# Designing a minibinder against oxidized purine nucleoside triphosphate hydrolase

A phenylalanine on a β-strand, touched by three side chains of one binder helix, marks this site on oxidized purine nucleoside triphosphate hydrolase from Panheteroptera. All structures and binding outcomes here are computational predictions, not measurements.

The target sequence, possibly one domain of the protein: MRILRSSVVLVKKDDQFLLGFNKKGFNKEKWSGFGGVLQPKEDLKMCALRNTKDQCGLTLEKLEKVGKVEVKFAGVQELVQIHVFISDAFSGDVVESKDMRSQWFTIENFPFDNMWQDAKFWLPAIAEGKKVKGFFVYQNEDLIYHDLNTNAFSNKILRARNLSRASFRR

The starting 86-residue binder: NKLKDLLDVILFSFKILFSDNKDSAINFLKWLAKVFPKYSEFLKEQAKLLEEGKLSEEEAEKAVKAFVKAAGKDGDIDEEDLKKAQ

The two are predicted to dock like this:
Amino acid sequence: MRILRSSVVLVKKDDQFLLGFNKKGFNKEKWSGFGGVLQPKEDLKMCALRNTKDQCGLTLEKLEKVGKVEVKFAGVQELVQIHVFISDAFSGDVVESKDMRSQWFTIENFPFDNMWQDAKFWLPAIAEGKKVKGFFVYQNEDLIYHDLNTNAFSNKILRARNLSRASFRR
Amino acid sequence: NKLKDLLDVILFSFKILFSDNKDSAINFLKWLAKVFPKYSEFLKEQAKLLEEGKLSEEEAEKAVKAFVKAAGKDGDIDEEDLKKAQ
């Protein structure tokens, strides 16, 4: 069983998140954050910075780890392990790349019907300032099982808005 | 084939969920009991024993392996029921 390590970045500005529409590849014709599989000798931070720059043109100045989402496809001998980051500190202008065009969305307007089916389960939690640990099982493009654990506590976002505590369930 | 792929992913999924936390494993067993009515009593009992702290990880994994083996021999599953149970 191979673990396919990857990153995804959600770029945040005020109440909006930048998503990219994928022109090609595995995610073709779906919206996503910016990310991809780790290259040799690359760590998760390097992967996050590289893919964001290549896909939307932004240089990230800060990253916060906000979750891990694992995806298993029936009949595929890989576990896709997605390390989820958020960034609210970046420079440069958003530009269209050969792989992707980008658009800002409020969470209420997220294009869930044009995203992988797991996105609607965990992205709202991230937008609320929670951390996530998810496991999603697909048969082809159909989501057949999901498990999502959220932590209502985050160091920066949650402390500014909500002082109640929560943790990932064991 | 399709059933084998499903049963393999069930066993793998149980291992992943249990390593994360016991509640996730319990919920997965309850979901399996809905998807596989023939094995529902067995699967619900395993979930109950996990809730009560009466199954080790090794024992729970053996129970799921036994279920997968039995279900694989029967070859009876409805893909539409899987989608509805989600």

That phenylalanine, target Phe135, meets binder Ser13, Ile16 and Leu17 in helix 1. Nearby, target Tyr145 meets Phe28 and Trp31 of binder helix 2, and the binder's C-terminal end lies along target residues 142 to 146. The target's charged Glu70, Lys133 and Asp147 border the aromatic patch.

## p.Ile16His and p.Gly72Ala

Binder Ile16, which rests on target Phe135, becomes histidine, while Gly72 in helix 4, with no lasting target contact, becomes alanine. The pair is predicted to stabilize the complex greatly and is carried forward.

His16 keeps the Phe135 contact and adds a hydrogen bond to target Glu70. A polar ring plausibly suits this boundary between aromatic and charged surface, though Ala72 may also contribute by stiffening its helix.

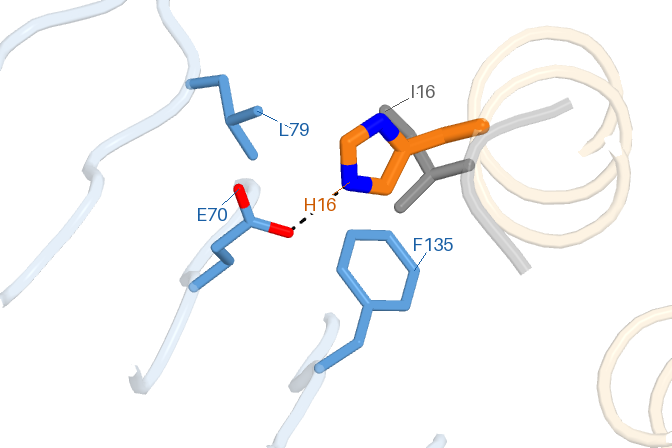
Binder p.Ile16His near target Glu70, Leu79 and Phe135, with the old side chain gray, the new one orange and target residues blue. These views use one predicted model apiece and draw its polar contacts as dashes; only those that persist from model to model count as bonds in the text.

## p.Ser13Gly, p.His16Leu and p.Leu17Gln

All three replaced binder residues touch target Phe135; His16 also bonds to target Glu70, and Leu17 reaches target Tyr145 and Asp147. This variant is predicted to destabilize the complex greatly relative to the best design so far.

Gly13 only grazes Phe135, Leu16 packs against target Leu79 and Phe135 without the Glu70 bond, and Gln17 hydrogen-bonds to Asp147 but leaves Tyr145. Thinner cover over the aromatic patch is a likely cause.

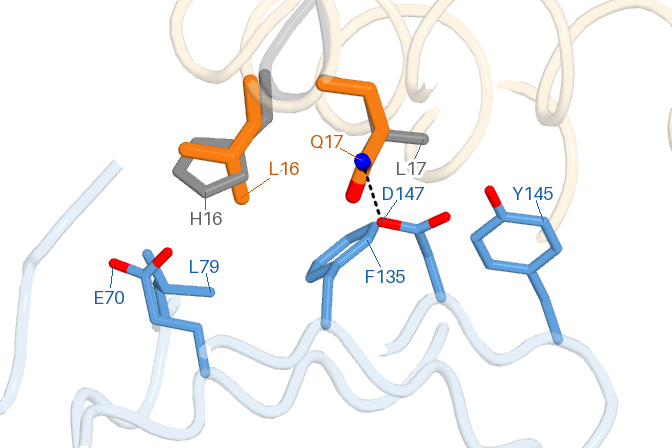
Binder p.Leu17Gln and p.His16Leu among target Glu70, Leu79, Phe135, Tyr145 and Asp147.

## p.Asp20Glu, p.Ser24Lys and p.Gln86Asn

Before these mutations, binder Asp20 forms a salt bridge with target Lys133, Ser24 hydrogen-bonds to target Asp147, and Gln86 lies against target Ile144. Together they are predicted to stabilize the complex, and all three are kept.

Lys24 forms a salt bridge with Asp147 and a hydrogen bond to target Asn149, while Asn86 bonds to the Ile144 backbone. These gains seem to outweigh the lost Lys133 bridge and the like charges near Glu20 and Lys24.

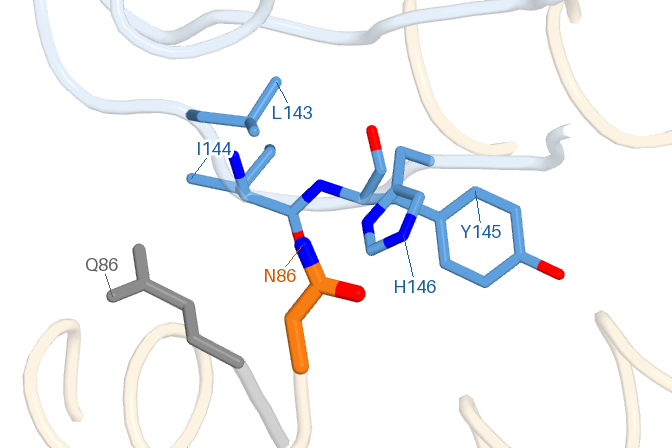
Binder p.Gln86Asn beside target Leu143, Ile144, Tyr145 and His146.

## p.Lys24Arg and p.Phe28Thr

In binder helix 2, arginine replaces Lys24, the partner of target Asp147 and Asn149, and threonine replaces Phe28, which leans on target Tyr145. The prediction is a large destabilization.

Arg24 retains the salt bridge but not the Asn149 bond. Thr28 hydrogen-bonds to Tyr145, probably a poor exchange for the broad contact of a ring.

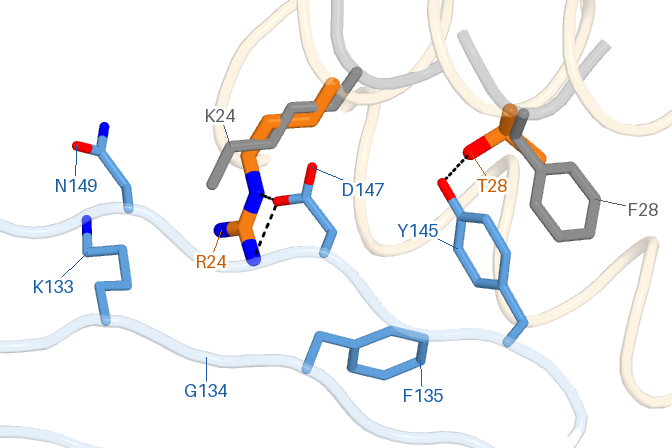
Binder p.Lys24Arg and p.Phe28Thr with target Lys133, Tyr145, Asp147 and Asn149.

## p.Lys24Arg, p.Phe28Leu and p.Asn86Asp

The same two binder positions change along with Asn86, which touches target Ile144 and Tyr145. The combination is predicted to destabilize the complex.

Leu28 still contacts Tyr145, but Arg24 again lacks the bond to target Asn149, and Asp86 loses the Ile144 backbone bond. The milder penalty may mean that leucine replaces phenylalanine better than threonine does, although position 86 differs too.

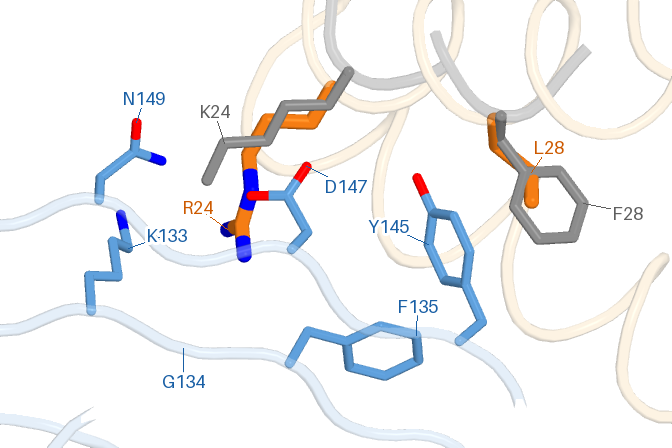
Binder p.Lys24Arg and p.Phe28Leu with target Lys133, Tyr145, Asp147 and Asn149.

## p.Ser13Arg, p.Leu17Gly and p.Asn21Tyr

This variant alters binder Ser13 and Leu17, both on target Phe135, and Asn21, a loop residue without a regular target partner. It is predicted to destabilize the complex severely.

The binder cannot be placed reliably, so its new contacts are unknown. Arginine may crowd the patch, while glycine removes a hydrophobic side chain and may loosen the helix.

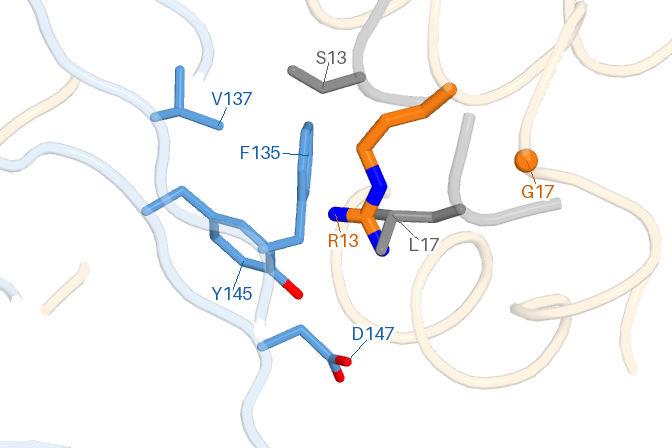
Binder p.Ser13Arg and p.Leu17Gly, laid onto the earlier design's pose, near target Phe135, Val137, Tyr145 and Asp147.

## p.Asp23Thr and p.Phe28Tyr

Binder Asp23, which makes no persistent target contact, becomes threonine, and Phe28, against target Tyr145, gains a hydroxyl. A less stable complex is predicted.

Tyr28 stays on Tyr145, while a backbone hydrogen bond from binder Lys2 to target Gln139 disappears. The local contacts do not explain the result, and either mutation could be responsible.

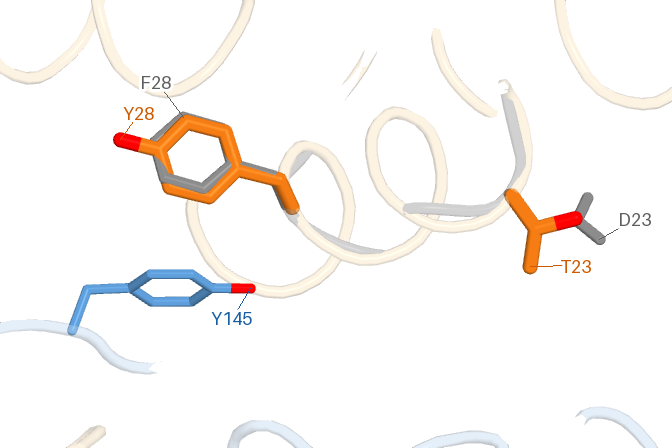
Binder p.Phe28Tyr and p.Asp23Thr with target Tyr145, the old binder laid onto the new pose.

## p.Lys83Arg

Arginine replaces binder Lys83 in helix 5, which forms a salt bridge with target Asp142. Predicted stability is essentially unchanged, and lysine stays.

Arg83 has no consistent target contact, suggesting that this bridge contributes little.

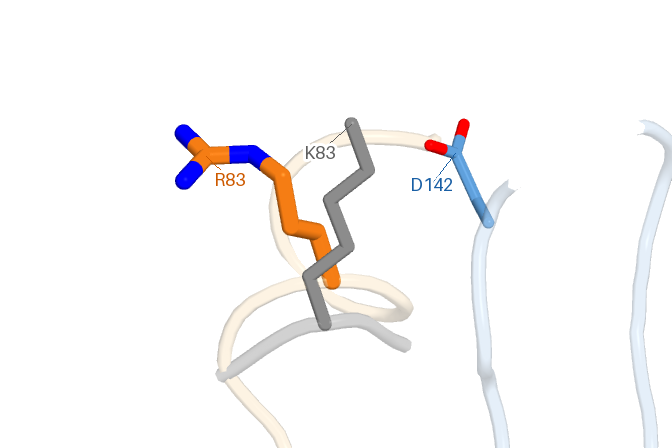
Binder p.Lys83Arg with target Asp142.

## p.Tyr39Gln

Binder Tyr39, a loop residue with no sustained target contact, becomes glutamine. This mutation is predicted to stabilize the complex and joins the best design so far.

Gln39 does not engage the target either. However, binder Ala85 now settles against target Leu143 and Ile144 and makes a backbone-to-backbone hydrogen bond with target His146. The benefit appears indirect, and the contacts do not show how it arises.

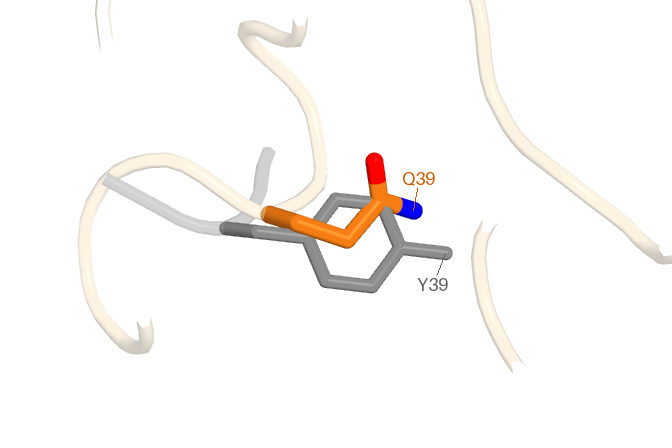
Binder p.Tyr39Gln, with no target residue close enough to be drawn.

## p.Ser13Leu

Leucine takes the place of binder Ser13, a small residue against target Phe135. The change is predicted to destabilize the complex greatly.

Leu13 reaches target Val137 and Tyr145 as well as Phe135, yet binder Leu17 loses Phe135 and binder His16 loses its bond to target Glu70. The added bulk seems to win contacts at its neighbours' expense.

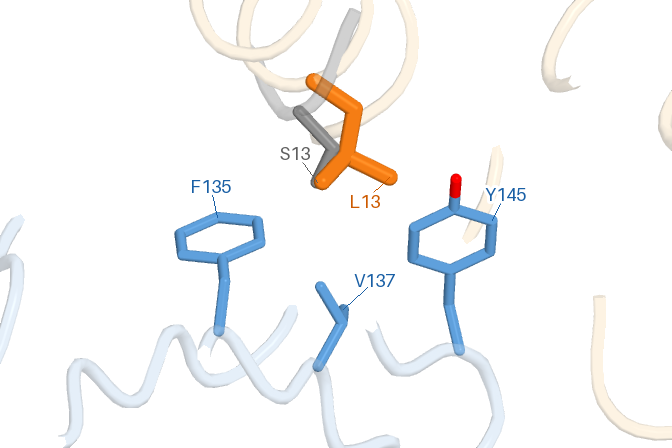
Binder p.Ser13Leu with target Phe135, Val137 and Tyr145.

## p.Phe28Lys

Binder Phe28, the partner of target Tyr145, changes alone to lysine. A large loss of stability is predicted.

No dependable binding arrangement emerges. A flexible, charged chain probably cannot replace the ring's packing, whether against Tyr145 or within the binder.

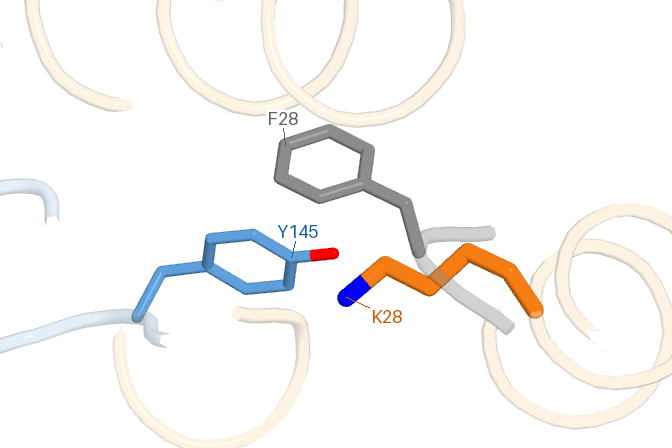
Binder p.Phe28Lys with target Tyr145.

## p.Leu17Phe and p.Phe28Tyr

Both mutations enlarge binder residues on target Tyr145, with Leu17 also touching target Phe135 and Asp147. They are predicted to destabilize the complex.

The new rings keep the same partners, but binder Ser13 leaves Phe135, and binder His16 and Ala85 each lose a hydrogen bond. Larger side chains may disturb the fit around them.

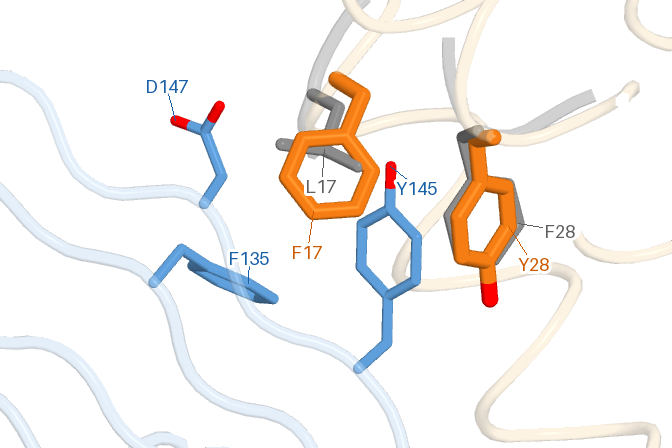
Binder p.Leu17Phe and p.Phe28Tyr with target Phe135, Tyr145 and Asp147.

## p.Leu17Ala and p.Ala85Gln

Binder Leu17, spanning target Phe135, Tyr145 and Asp147, shrinks, while Ala85, along target residues 143 to 146, grows. The complex is predicted to be much less stable.

Ala17 only brushes Tyr145, and Gln85 scarcely reaches the strand. A gap over the aromatic patch is a plausible cause, though the tail mutation may share the blame.

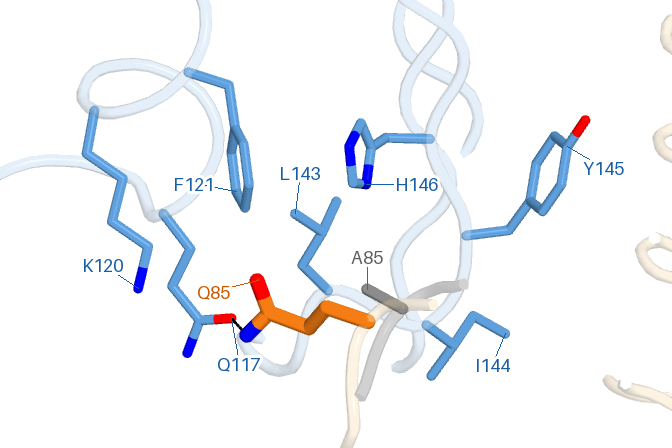
Binder p.Ala85Gln near target Phe121, Leu143, Ile144, Tyr145 and His146.

## p.Glu20Gln and p.Ala85Pro

Binder Glu20, close to the like charges of target Glu70 and Asp147, becomes neutral, and Ala85, bonded to the target His146 backbone, becomes proline. Predicted stability stays about level, and neither mutation is kept.

Pro85 gives up the strand contacts, and Gln20 makes only glancing ones. Reduced repulsion may offset the loss, as may new contacts from binder Phe28 and Trp31 to target Tyr145 and Ile144, respectively.

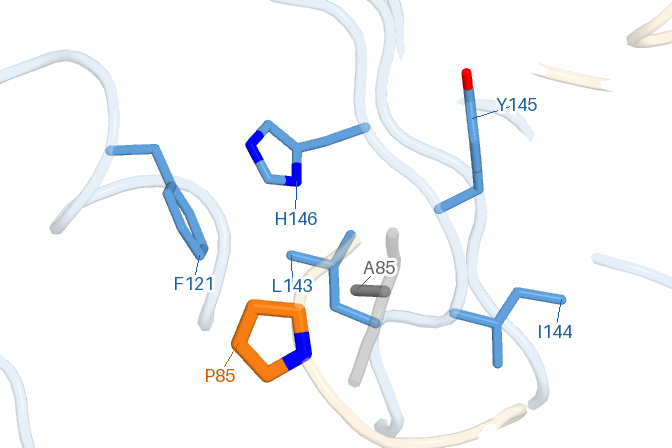
Binder p.Ala85Pro near target Phe121, Leu143, Ile144, Tyr145 and His146.

## p.Leu17Phe and p.Phe28Lys

Binder Leu17 and Phe28, which share target Tyr145, become phenylalanine and lysine. This pairing is predicted to destabilize the complex sharply.

The binder's placement is uncertain, as with p.Phe28Lys alone. A ring at position 17 apparently cannot make up for the one removed at 28.

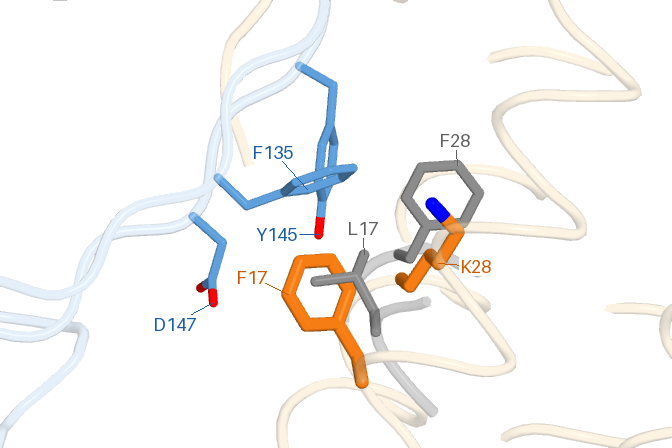
Binder p.Leu17Phe and p.Phe28Lys with target Phe135, Tyr145 and Asp147.

## p.Leu17Arg

A positive charge replaces binder Leu17, which touches target Asp147 as well as Phe135 and Tyr145. The predicted effect is strongly destabilizing.

Arg17 forms salt bridges with target Glu70 and Asp147, but it leaves Tyr145, the binder shifts, and binder Phe12 comes off Phe135. Hydrophobic fit seems to matter more here than charge pairing.

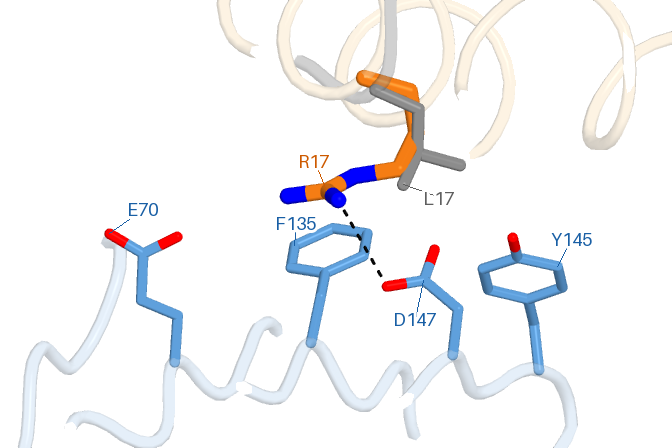
Binder p.Leu17Arg with target Glu70, Phe135, Tyr145 and Asp147.

## p.Leu6Phe and p.Ser13Ala

In binder helix 1, phenylalanine replaces Leu6, which skims target Ala74, Gln139 and Ile144, and alanine replaces Ser13 on target Phe135. The variant is predicted to destabilize the complex.

Ala13 keeps Phe135 and Phe6 presses against Gln139 and Ile144, but binder Ala85 loses much of its hold on the strand. Phe6 may compete with the tail for Ile144, although the missing serine hydroxyl could also matter.

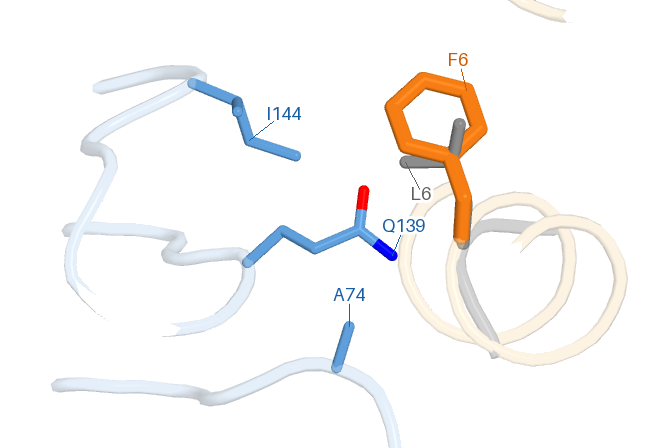
Binder p.Leu6Phe with target Ala74, Gln139 and Ile144.

## The final design and what the target favors

The best design overall carries p.Ile16His, p.Asp20Glu, p.Ser24Lys, p.Tyr39Gln, p.Gly72Ala and p.Gln86Asn. Its interface is modelled with confidence, and its complex is predicted to be far more stable than the starting one.

Final sequence: NKLKDLLDVILFSFKHLFSENKDKAINFLKWLAKVFPKQSEFLKEQAKLLEEGKLSEEEAEKAVKAFVKAAAKDGDIDEEDLKKAN

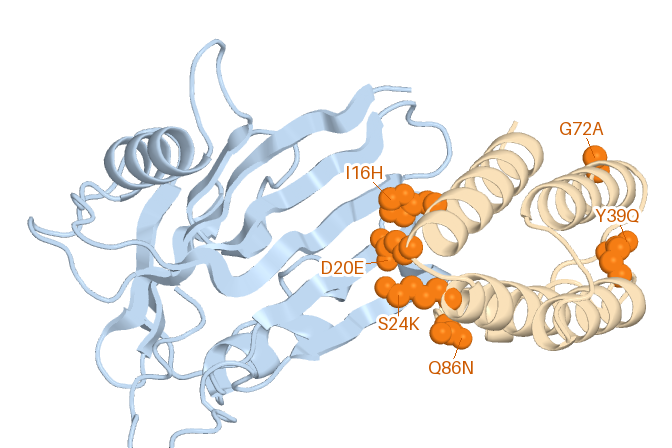
The final complex, with the target pale blue, the binder pale orange and side chains that differ from the start as orange spheres.

The predictions favor a closely fitted cover over target Phe135 and Tyr145: a small serine at binder position 13, leucine at 17 and phenylalanine at 28. Binder Val9, Phe12 and Trp31 extend this hydrophobic surface, though alternatives to them are untested.

At the rim, the favored designs pair binder His16 with target Glu70 and binder Lys24 with target Asp147 and Asn149, although neither choice is tested alone. Binder Ala85 and Asn86 follow the target strand around His146, while the salt bridge from binder Lys83 appears dispensable.

The predictions argue most clearly against bulk at binder position 13 and positive charge at 17 or 28. Combined mutations also discourage shrinking or enlarging those last two residues. Extra contacts are not expected to help when they displace the packing on the target's aromatic pair.